# Mutations in a minibinder designed against a Monoglobus pectinilyticus methyltransferase

The starting design was a 66-residue minibinder modelled against a methyltransferase from Monoglobus pectinilyticus.

Target (possibly a single domain): MYNDFSLIYDRFQEIDYREFINFYIEVFNRNNYEPHSIIDLGCGSGEITVLLGKKGYSVTGIDISSDMLSIAQNKAFDNGVDITFLNQDMTEFSVLDKADAVISSLDCINYLPCLNDVKETFSCVYESLKPNGIFIFDINSEYKLSNILGNNTFVYQDDEAYCVWECGYFPEDKVTSFELNFFVKDNSGKYDRYFEYQEEKLYSVRELQSIAEEEGFKKTDVFSDLSFEEPKQDSERIFFVLRK

Starting binder: SEEADLIRALKEDLRDLLDSPLDPDEQLAEIAALIREVGETFTAEALAAAGWQIVRFVDPDGRPVS

In silico complex, binder last:
């Protein structure tokens, strides 16, 4: 029995996956770039992946969790999109055919515990891209992880679920921890409790730009949230657009 | 402040309920009652200043109900 808590978590954060897709398309347009093949790196349960497939891209989804990929594969089948899914670690993945673009959505980079893992990931992405290819990823900013989430407790509720999200900020380690307790209504109207633990590493824009340049990316643009404005000190999500 | 200290004590009560041996339905009933009392007793600003945020109900599409 598969539970997609990432959908509940994203819903309570008011994530609109369509806005992410629109942003990616606008990045391509602004760069006069028309990709066909796209790797969705850290695809999870496949929300972004399926939407990219529906737009007509040739998509490969990569994730380390076989449980998430099982959900994603069913979702692709139910939506009539043909997507290749690979169970690989983003720090050491490889593909047979290079792609026009790589996308890593919804703070996947923050789950990498150290800069060396980021470096290994960027190296794999660089090798997986065709010449002049584009890599787009986003992070939760240091401001969001330390100040907005910080040591706060968030309580979310709707008709189907109740979530207690407890954050712990550890400045010495540059880590914010998440303890998520989900109470989800079953078919009988009773609640089951599920627990998730996650850690996100605080990375600065400068650190990530430096690694990208070291790994050979020629152009590194950064944008605030789902806009084309420069990040501010209080920007919560930061998008990086790297060109091979 | 005394208000912030009271709110922090209620955060500990929430933690205690989460760690309790109650079954999920009973835990949720107790947690929901605590959250309702907290929301009725303190302003959202006072809660946020003490590190609590109570998010209002959203519709099935994940958008806030205003």
């Amino acid at each position: 029995m598969y539970n997609d808590f990432s959908l509940i978590y994203d819903r309570f954060q008011e994530i609109d996956y369509r806005e992410f897709i629109n942003f990616y398309i606008e990045v391509f347009n602004r760069n006069n770039y028309e990709p066909h093949s796209i790797i969705d790196l850290g695809c999870g349960s496949g929300e972004i992946t399926v939407l990219l497939g529906k737009k007509g891209y040739s998509v490969t989804g990569i994730d380390i969790s076989s449980d998430m990929l099982s959900i994603a594969q069913n979702k692709a089948f139910d939506n009539g999109v043909d997507i290749t899914f690979l169970n690989q670690d983003m720090t050491e993945f490889s593909v047979l055919d290079k792609a026009d673009a790589v996308i890593s959505s919804l703070d996947c980079i923050n789950y990498l515990p150290c800069l060396n893992d980021v470096k290994e990931t960027f190296s794999c992405v660089y090798e997986s891209l065709k010449p002049n290819g584009i890599f787009i990823f986003d992070i939760n900013s240091e401001y969001k992880l330390s100040n907005i989430l910080g040591n706060n407790t968030f309580v979310y509720q709707d008709d189907e679920a109740y979530c207690v999200w407890e954050c712990g900020y550890f400045p010495e380690d540059k880590v914010t921890s998440f303890e998520l307790n989900f109470f989800v209504k079953d078919n009988s109207g009773k609640y089951d409790r599920y627990f998730e633990y996650q850690e996100e590493k605080l990375y600065s824009v400068r650190e990530l730009q430096s690694i990208a340049e070291e790994e050979g990316f020629k152009k590194t643009d950064v944008f605030s949230d789902l806009s084309f404005e420069e990040p501010k000190q209080d920007s919560e999500r930061i998008f990086f657009v790297l060109r091979k | 402040s005394e208000e912030a200290d009271l709110i922090r004590a209620l955060k500990e009560d929430l933690r205690d309920l989460l760690d309790s041996p109650l079954d999920p339905d009973e835990q949720l009933a107790e947690i929901a009652a605590l959250i309702r009392e907290v929301g009725e007793t303190f302003t959202a600003e006072a809660l946020a200043a003490a590190g609590w945020q109570i998010v209002r109900f959203v519709d099935p599409d994940g958008r806030p109900v205003s």

The binder's first strand paired with target Thr153 and Val155 through backbone hydrogen bonds. Its first two helices covered the adjoining sheet, including target Tyr162, Val164 and Phe183, and reached target Arg193. All structures and effects on binding described here were computed, and none was tested experimentally.

Each design introduced mutations into the working design, the best binder up to that point, and was compared with it.

## Leu14→Trp

Leu14, in the first helix, only grazed target Thr153 and Val164. With tryptophan there, the modelled interface deteriorated. The indole rested against both residues and target Glu166, so added contact was not enough; the ring may have been too bulky for the site.

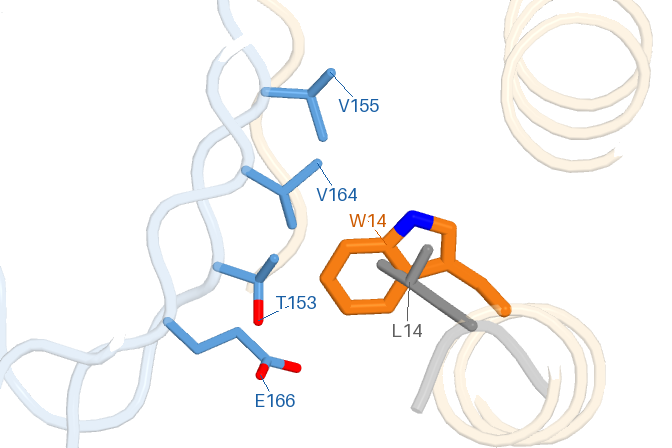
Leu14→Trp near target Thr153, Val164 and Glu166, with the old side chain gray, the new one orange and target residues blue. Throughout, dashed lines are the polar contacts of just the one model drawn; the text goes by what most predictions agree on, which may be fewer bonds.

## Phe57→His

Phe57, on the binder's strand, lay against target Asp158. Histidine left the modelled interface essentially unchanged. It merely brushed target Gln157, suggesting that the phenyl ring's original contact contributed little.

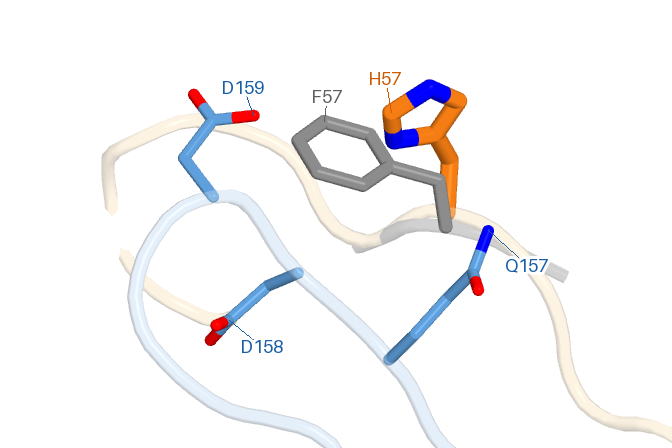
Phe57→His beside target Gln157, Asp158 and Asp159.

## Leu18→Ile/Asp25→Asn

Leu18, in the first helix, contacted target Val164, Asn181 and Phe183 and made a backbone hydrogen bond to Arg193. Asp25, in the second, touched target Lys190 and hydrogen-bonded to the Tyr191 backbone. The modelled interface held steady. Ile18 lost the Asn181 and Phe183 contacts, but both positions kept their hydrogen bonds, which may explain the tolerance.

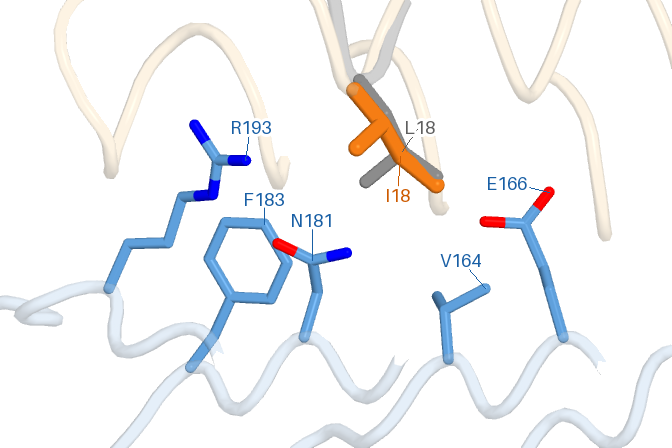
Leu18→Ile among target Val164, Asn181, Phe183 and Arg193.

## Leu18→Trp/Val55→Ile

Leu18 was changed together with Val55, which paired with the backbone of target Val155 and touched Tyr156. No net change in the modelled interface resulted. Trp18 kept leucine's partners and hydrogen-bonded to target Glu166, while binder Arg15 lost its salt bridge to that residue. Ile55 met target Phe154, and pairing with Val155 disappeared. Gains and losses probably cancelled.

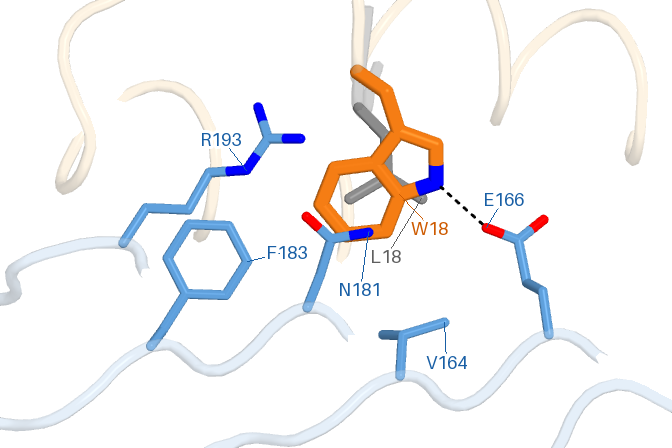
Leu18→Trp with target Val164, Glu166, Phe183 and Arg193.

## Gly51→Ser/Trp52→Gln

Gly51, just before the strand, shared a backbone hydrogen bond with target Thr153; Trp52 skimmed target Asn152 and Thr153. This pair caused the modelled interface to deteriorate. The binder shifted, Ser51 found no stable partner, and binder Gln53 lost its strand pairing. Either glycine's backbone freedom or tryptophan's nonpolar bulk may have been needed.

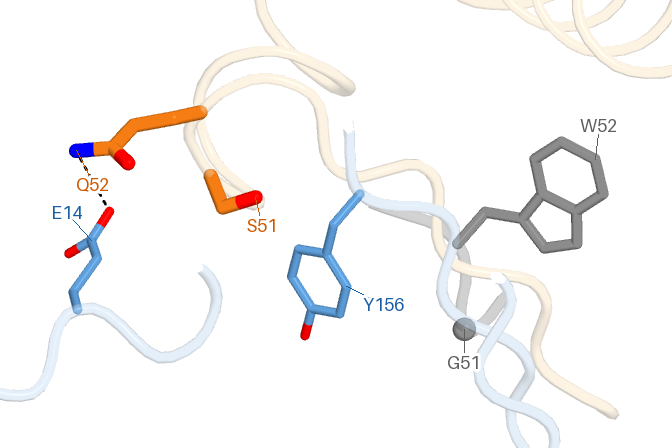
Trp52→Gln and Gly51→Ser with target Glu14 and Tyr156, the old binder superposed on the new pose.

## Arg63→Gln

Arg63, in the C-terminal loop, had no persistent target contact. The modelled interface was indifferent to glutamine. The new residue also stayed clear of the target, so the charge appeared dispensable.

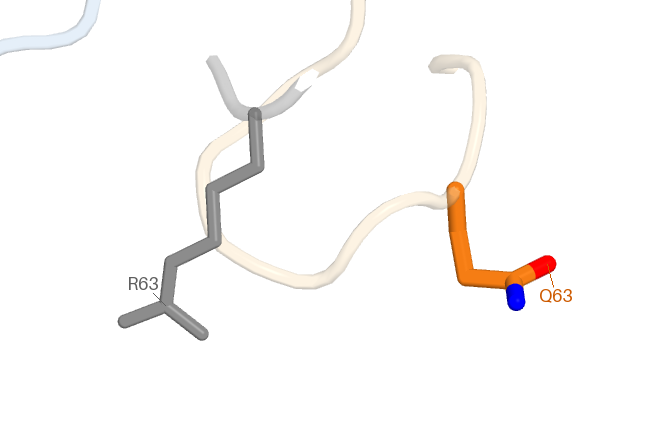
Arg63→Gln, with no target residue near enough to draw.

## Pro64→Ala

Pro64, in the same loop, likewise lacked a steady partner. After its replacement the modelled interface was much as before. Alanine made no lasting contact either, and proline's rigidity seemed unimportant here.

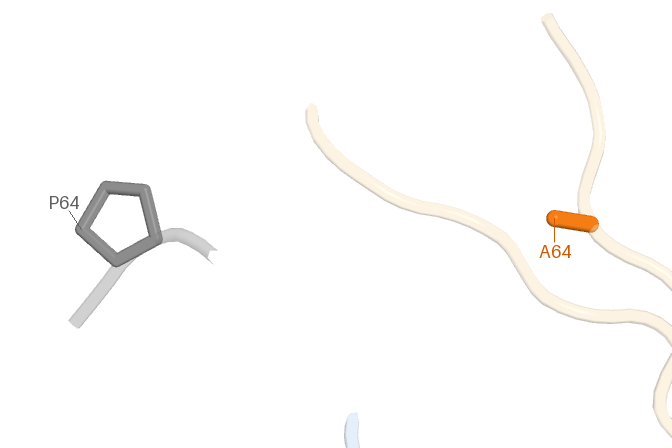
Pro64→Ala, with no target residue within drawing range.

## Leu14→Met/Trp52→Arg

Leu14 and Trp52 both lay at the fringe of target Thr153. When they were replaced together, the modelled interface deteriorated. Met14 touched target Val164, but Arg52 had no stable contact, the binder moved, and positions 51 and 53 lost their backbone pairing. The resemblance to the Gln52 design suggested that polar residues at 52 unsettle the strand, although neither was tried alone.

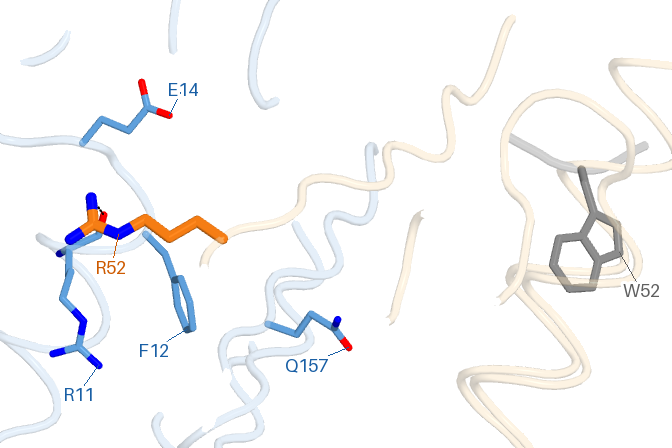
Trp52→Arg near target Arg11, Phe12, Glu14 and Gln157, the old binder superposed on the new pose.

## Gly51→Ala/Gly62→Lys

Gly51 bonded to the backbone of target Thr153, whereas Gly62, in the C-terminal loop, had no regular contact. The modelled interface deteriorated severely, and the binder could no longer be placed reliably. Glycine permits backbone angles that strain other residues, so either loop could have suffered; the earlier Ser51 result made position 51 the likelier cause.

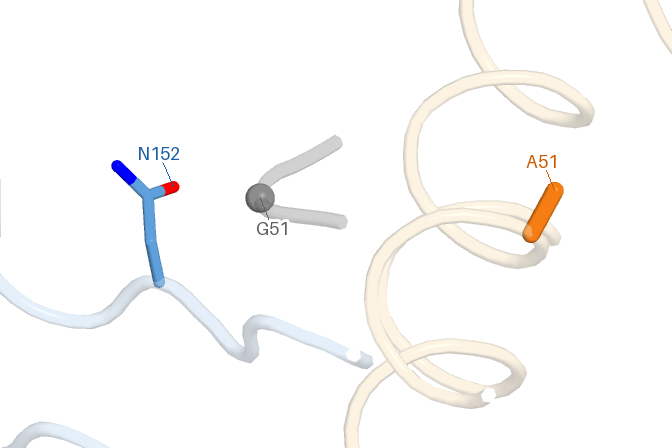
Gly51→Ala beside target Asn152.

## Arg15→Trp

Arg15, in the first helix, formed salt bridges with target Glu166 and Glu179 but sat near the like-charged target Arg193. With tryptophan, the modelled interface stayed level. The indole leaned on Glu166 and hydrogen-bonded to it, which, with relief from charge repulsion, may have offset the lost salt bridges.

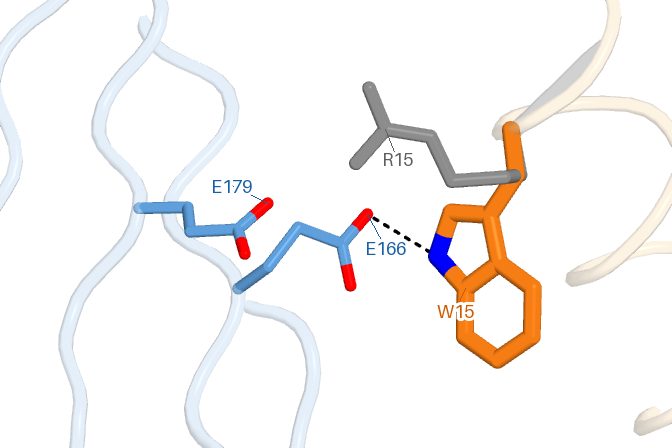
Arg15→Trp facing target Glu166 and Glu179.

## Phe57→Lys/Pro60→Glu

Phe57 touched target Asp158, while Pro60, in the following loop, had no steady partner. These mutations made little difference to the modelled interface. Lys57 lay along target Phe12 and formed a salt bridge with target Glu14, apparently an even exchange. Glu60 remained unengaged.

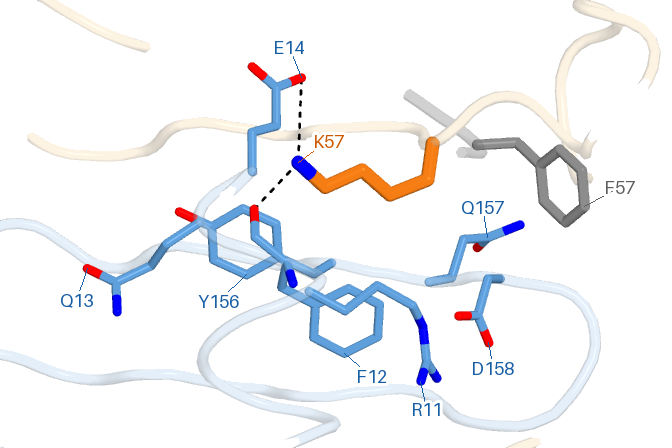
Phe57→Lys near target Phe12, Glu14, Tyr156 and Asp158.

## Leu14→Phe/Phe57→Leu

Leu14, lightly touching target Thr153 and Val164, was mutated along with Phe57, the neighbour of target Asp158. Here the modelled interface deteriorated. Phe14 met target Val155 and Val164, and Leu57 met target Phe12 and Tyr156 and paired with the Gln157 backbone. These contacts did not explain the decline, though it echoed that seen with an aromatic Trp14.

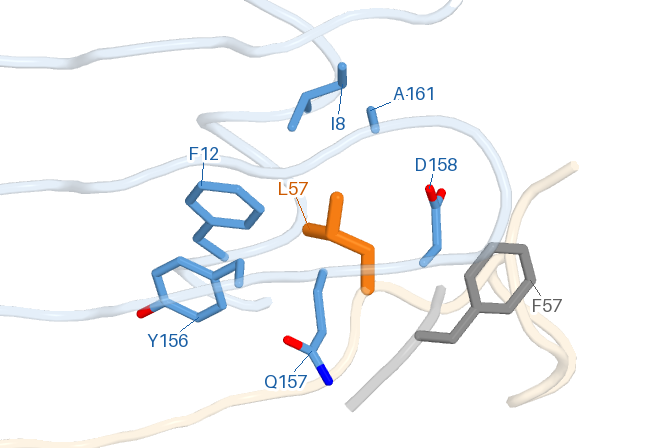
Phe57→Leu with target Phe12, Tyr156, Gln157 and Asp158, the old binder superposed on the new pose.

## Pro24→Tyr/Arg63→Tyr

Pro24, in the second helix, rested on target Asp192 and Arg193; Arg63 was unengaged. The modelled interface neither improved nor deteriorated. Tyr24 additionally reached target Phe183, and Tyr63 found no partner. Position 24 evidently had room for a ring without profiting from it.

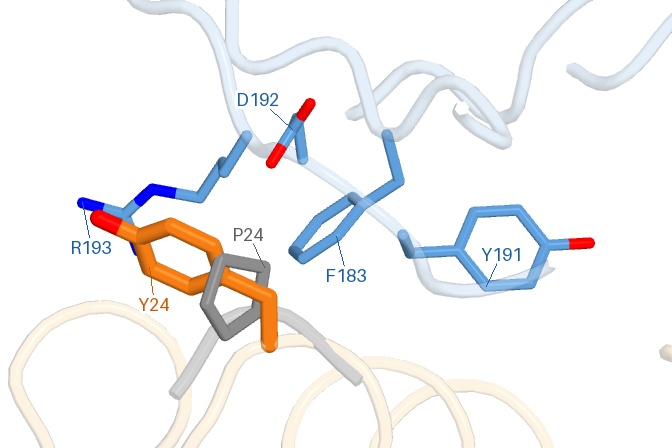
Pro24→Tyr beside target Phe183, Asp192 and Arg193.

## Ile35→Val/Gln53→His

Ile35, in the second helix, contacted target Val155. Gln53 paired with the backbone of target Thr153 and Val155 and lay against Phe154. The modelled interface improved, and this became the working design. Those contacts persisted, while His53 added target Asn152, binder Ala32 reached target Tyr162, and binder Phe57 reached target Glu14. The smaller valine may have let the helix settle closer, but neither mutation was isolated.

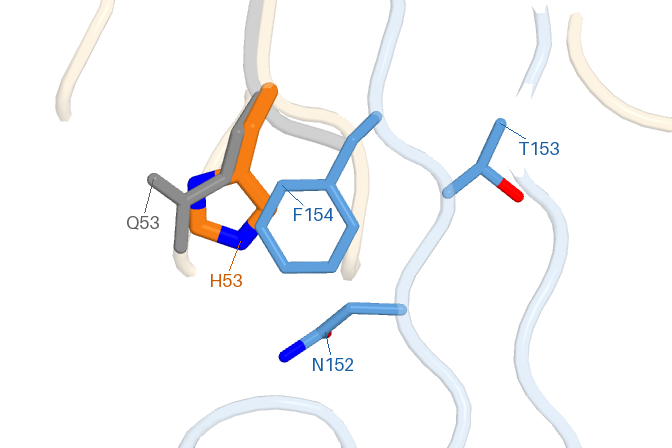
Gln53→His against target Asn152, Thr153 and Phe154.

## Pro24→Gln/His53→Ile

In the new working design, Pro24 touched target Asp192 and Arg193, and His53 covered target Asn152 and Phe154. Replacing both left the modelled interface comparable, so the working design was retained. Gln24 added a hydrogen bond to the Arg193 backbone. Ile53 reproduced histidine's contacts and strand pairing, suggesting that the imidazole itself was not essential.

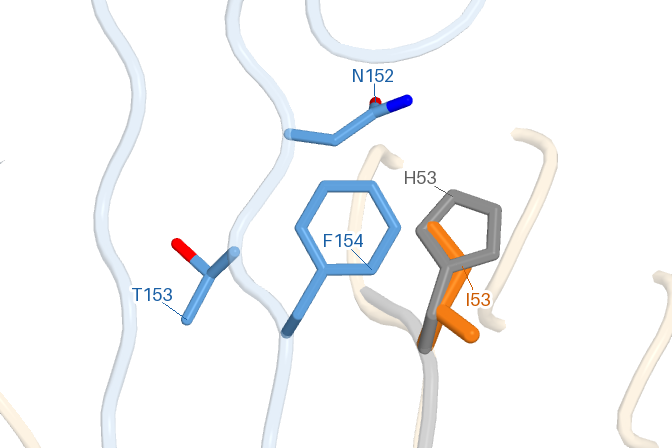
His53→Ile against target Asn152, Thr153 and Phe154.

## Leu18→Ser

Leu18 occupied the patch formed by target Val164, Asn181 and Phe183. On substitution with serine, the modelled interface deteriorated. Only the backbone hydrogen bond to target Arg193 survived at this position. Since isoleucine and tryptophan had been tolerated, the small polar side chain probably left too much of this largely hydrophobic patch uncovered.

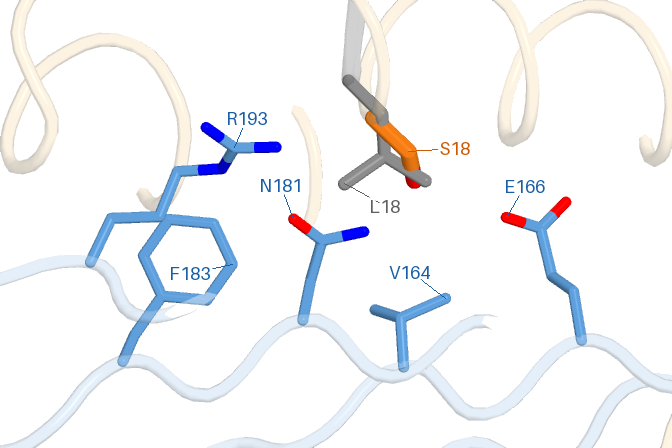
Leu18→Ser among target Val164, Asn181, Phe183 and Arg193.

## Val35→Asp/Phe57→Arg

Val35 sat on target Val155, and Phe57 now contacted target Phe12, Glu14 and Asp158 and paired with the Gln157 backbone. A steep deterioration of the modelled interface followed. Asp35 scarcely reached target Val155 and Tyr162, Arg57 touched only Gln157, and binder positions 55 and 57 lost their pairing with it. As Lys57 had been tolerated, a carboxylate in hydrophobic surroundings was the likelier cause, though arginine may have contributed.

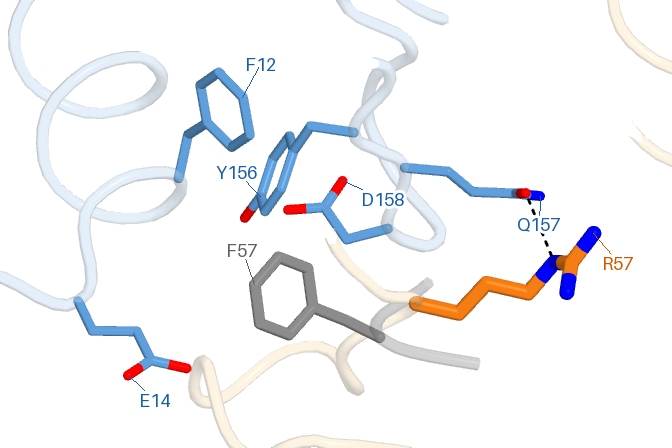
Phe57→Arg near target Phe12, Glu14, Gln157 and Asp158.

## Trp52→Leu

Trp52, on the strand, made only glancing contact with target Thr153 and Val155. Leucine improved the modelled interface and was carried forward. It settled against Thr153, probably because a compact nonpolar side chain fitted beside the paired strands better than the indole. This also agreed with the declines in designs carrying polar residues here.

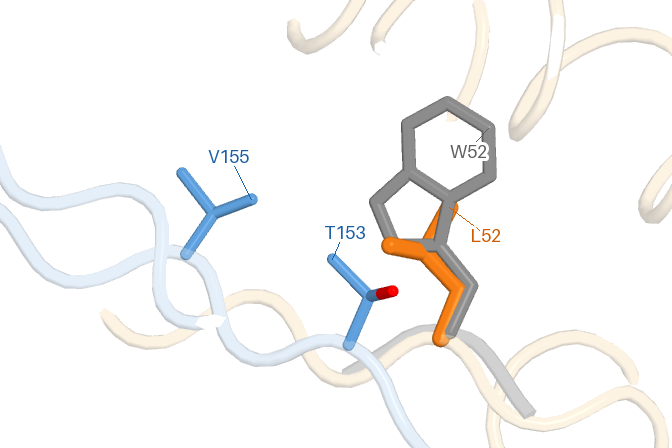
Trp52→Leu beside target Thr153 and Val155.

## The resulting design

The best design carried Ile35→Val/Trp52→Leu/Gln53→His. Its modelled interface was greatly improved over the start and was predicted with confidence.

Final binder: SEEADLIRALKEDLRDLLDSPLDPDEQLAEIAALVREVGETFTAEALAAAGLHIVRFVDPDGRPVS

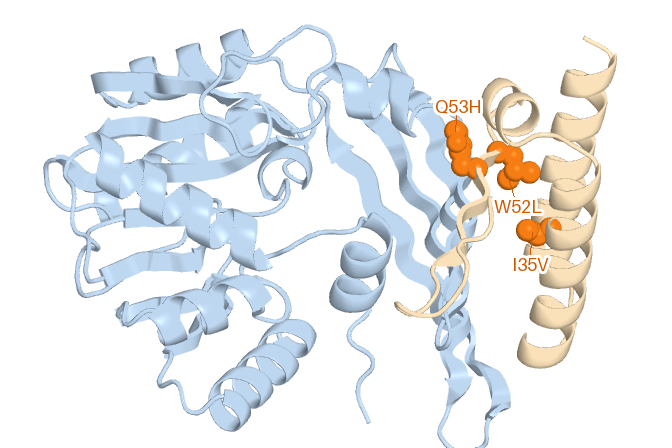
The whole final complex, with the target pale blue, the binder pale orange and side chains differing from the start as orange spheres.

## What the predictions favored

The predictions favored a binder that extended the target's sheet, with positions 51, 53, 55 and 57 hydrogen-bonded to the backbone of target Thr153, Val155 and Gln157. Glycine was the safest choice at 51 and leucine the best tried at 52. Histidine or isoleucine served at 53, beside target Asn152 and Phe154.

The helices supplied hydrophobic cover: binder Leu18 over target Val164 and Phe183, Leu28 and Ile31 over target Tyr162 and Phe183, and Val35 over target Val155. Binder Arg15, Asp25 and Gln27 added polar contacts with target Glu166 and Glu179, Tyr191, and Arg193, respectively. Positions 15, 24, 25 and 57 accepted some substitutions, as did 60, 63 and 64 in the terminal loop.

The predictions disfavored tryptophan at 14 and serine at 18. Less certainly, because these mutations came in pairs, they argued against other large residues at 14, a negative charge at 35, any side chain at 51 and polar residues at 52. Extra contacts alone did not ensure a better modelled interface.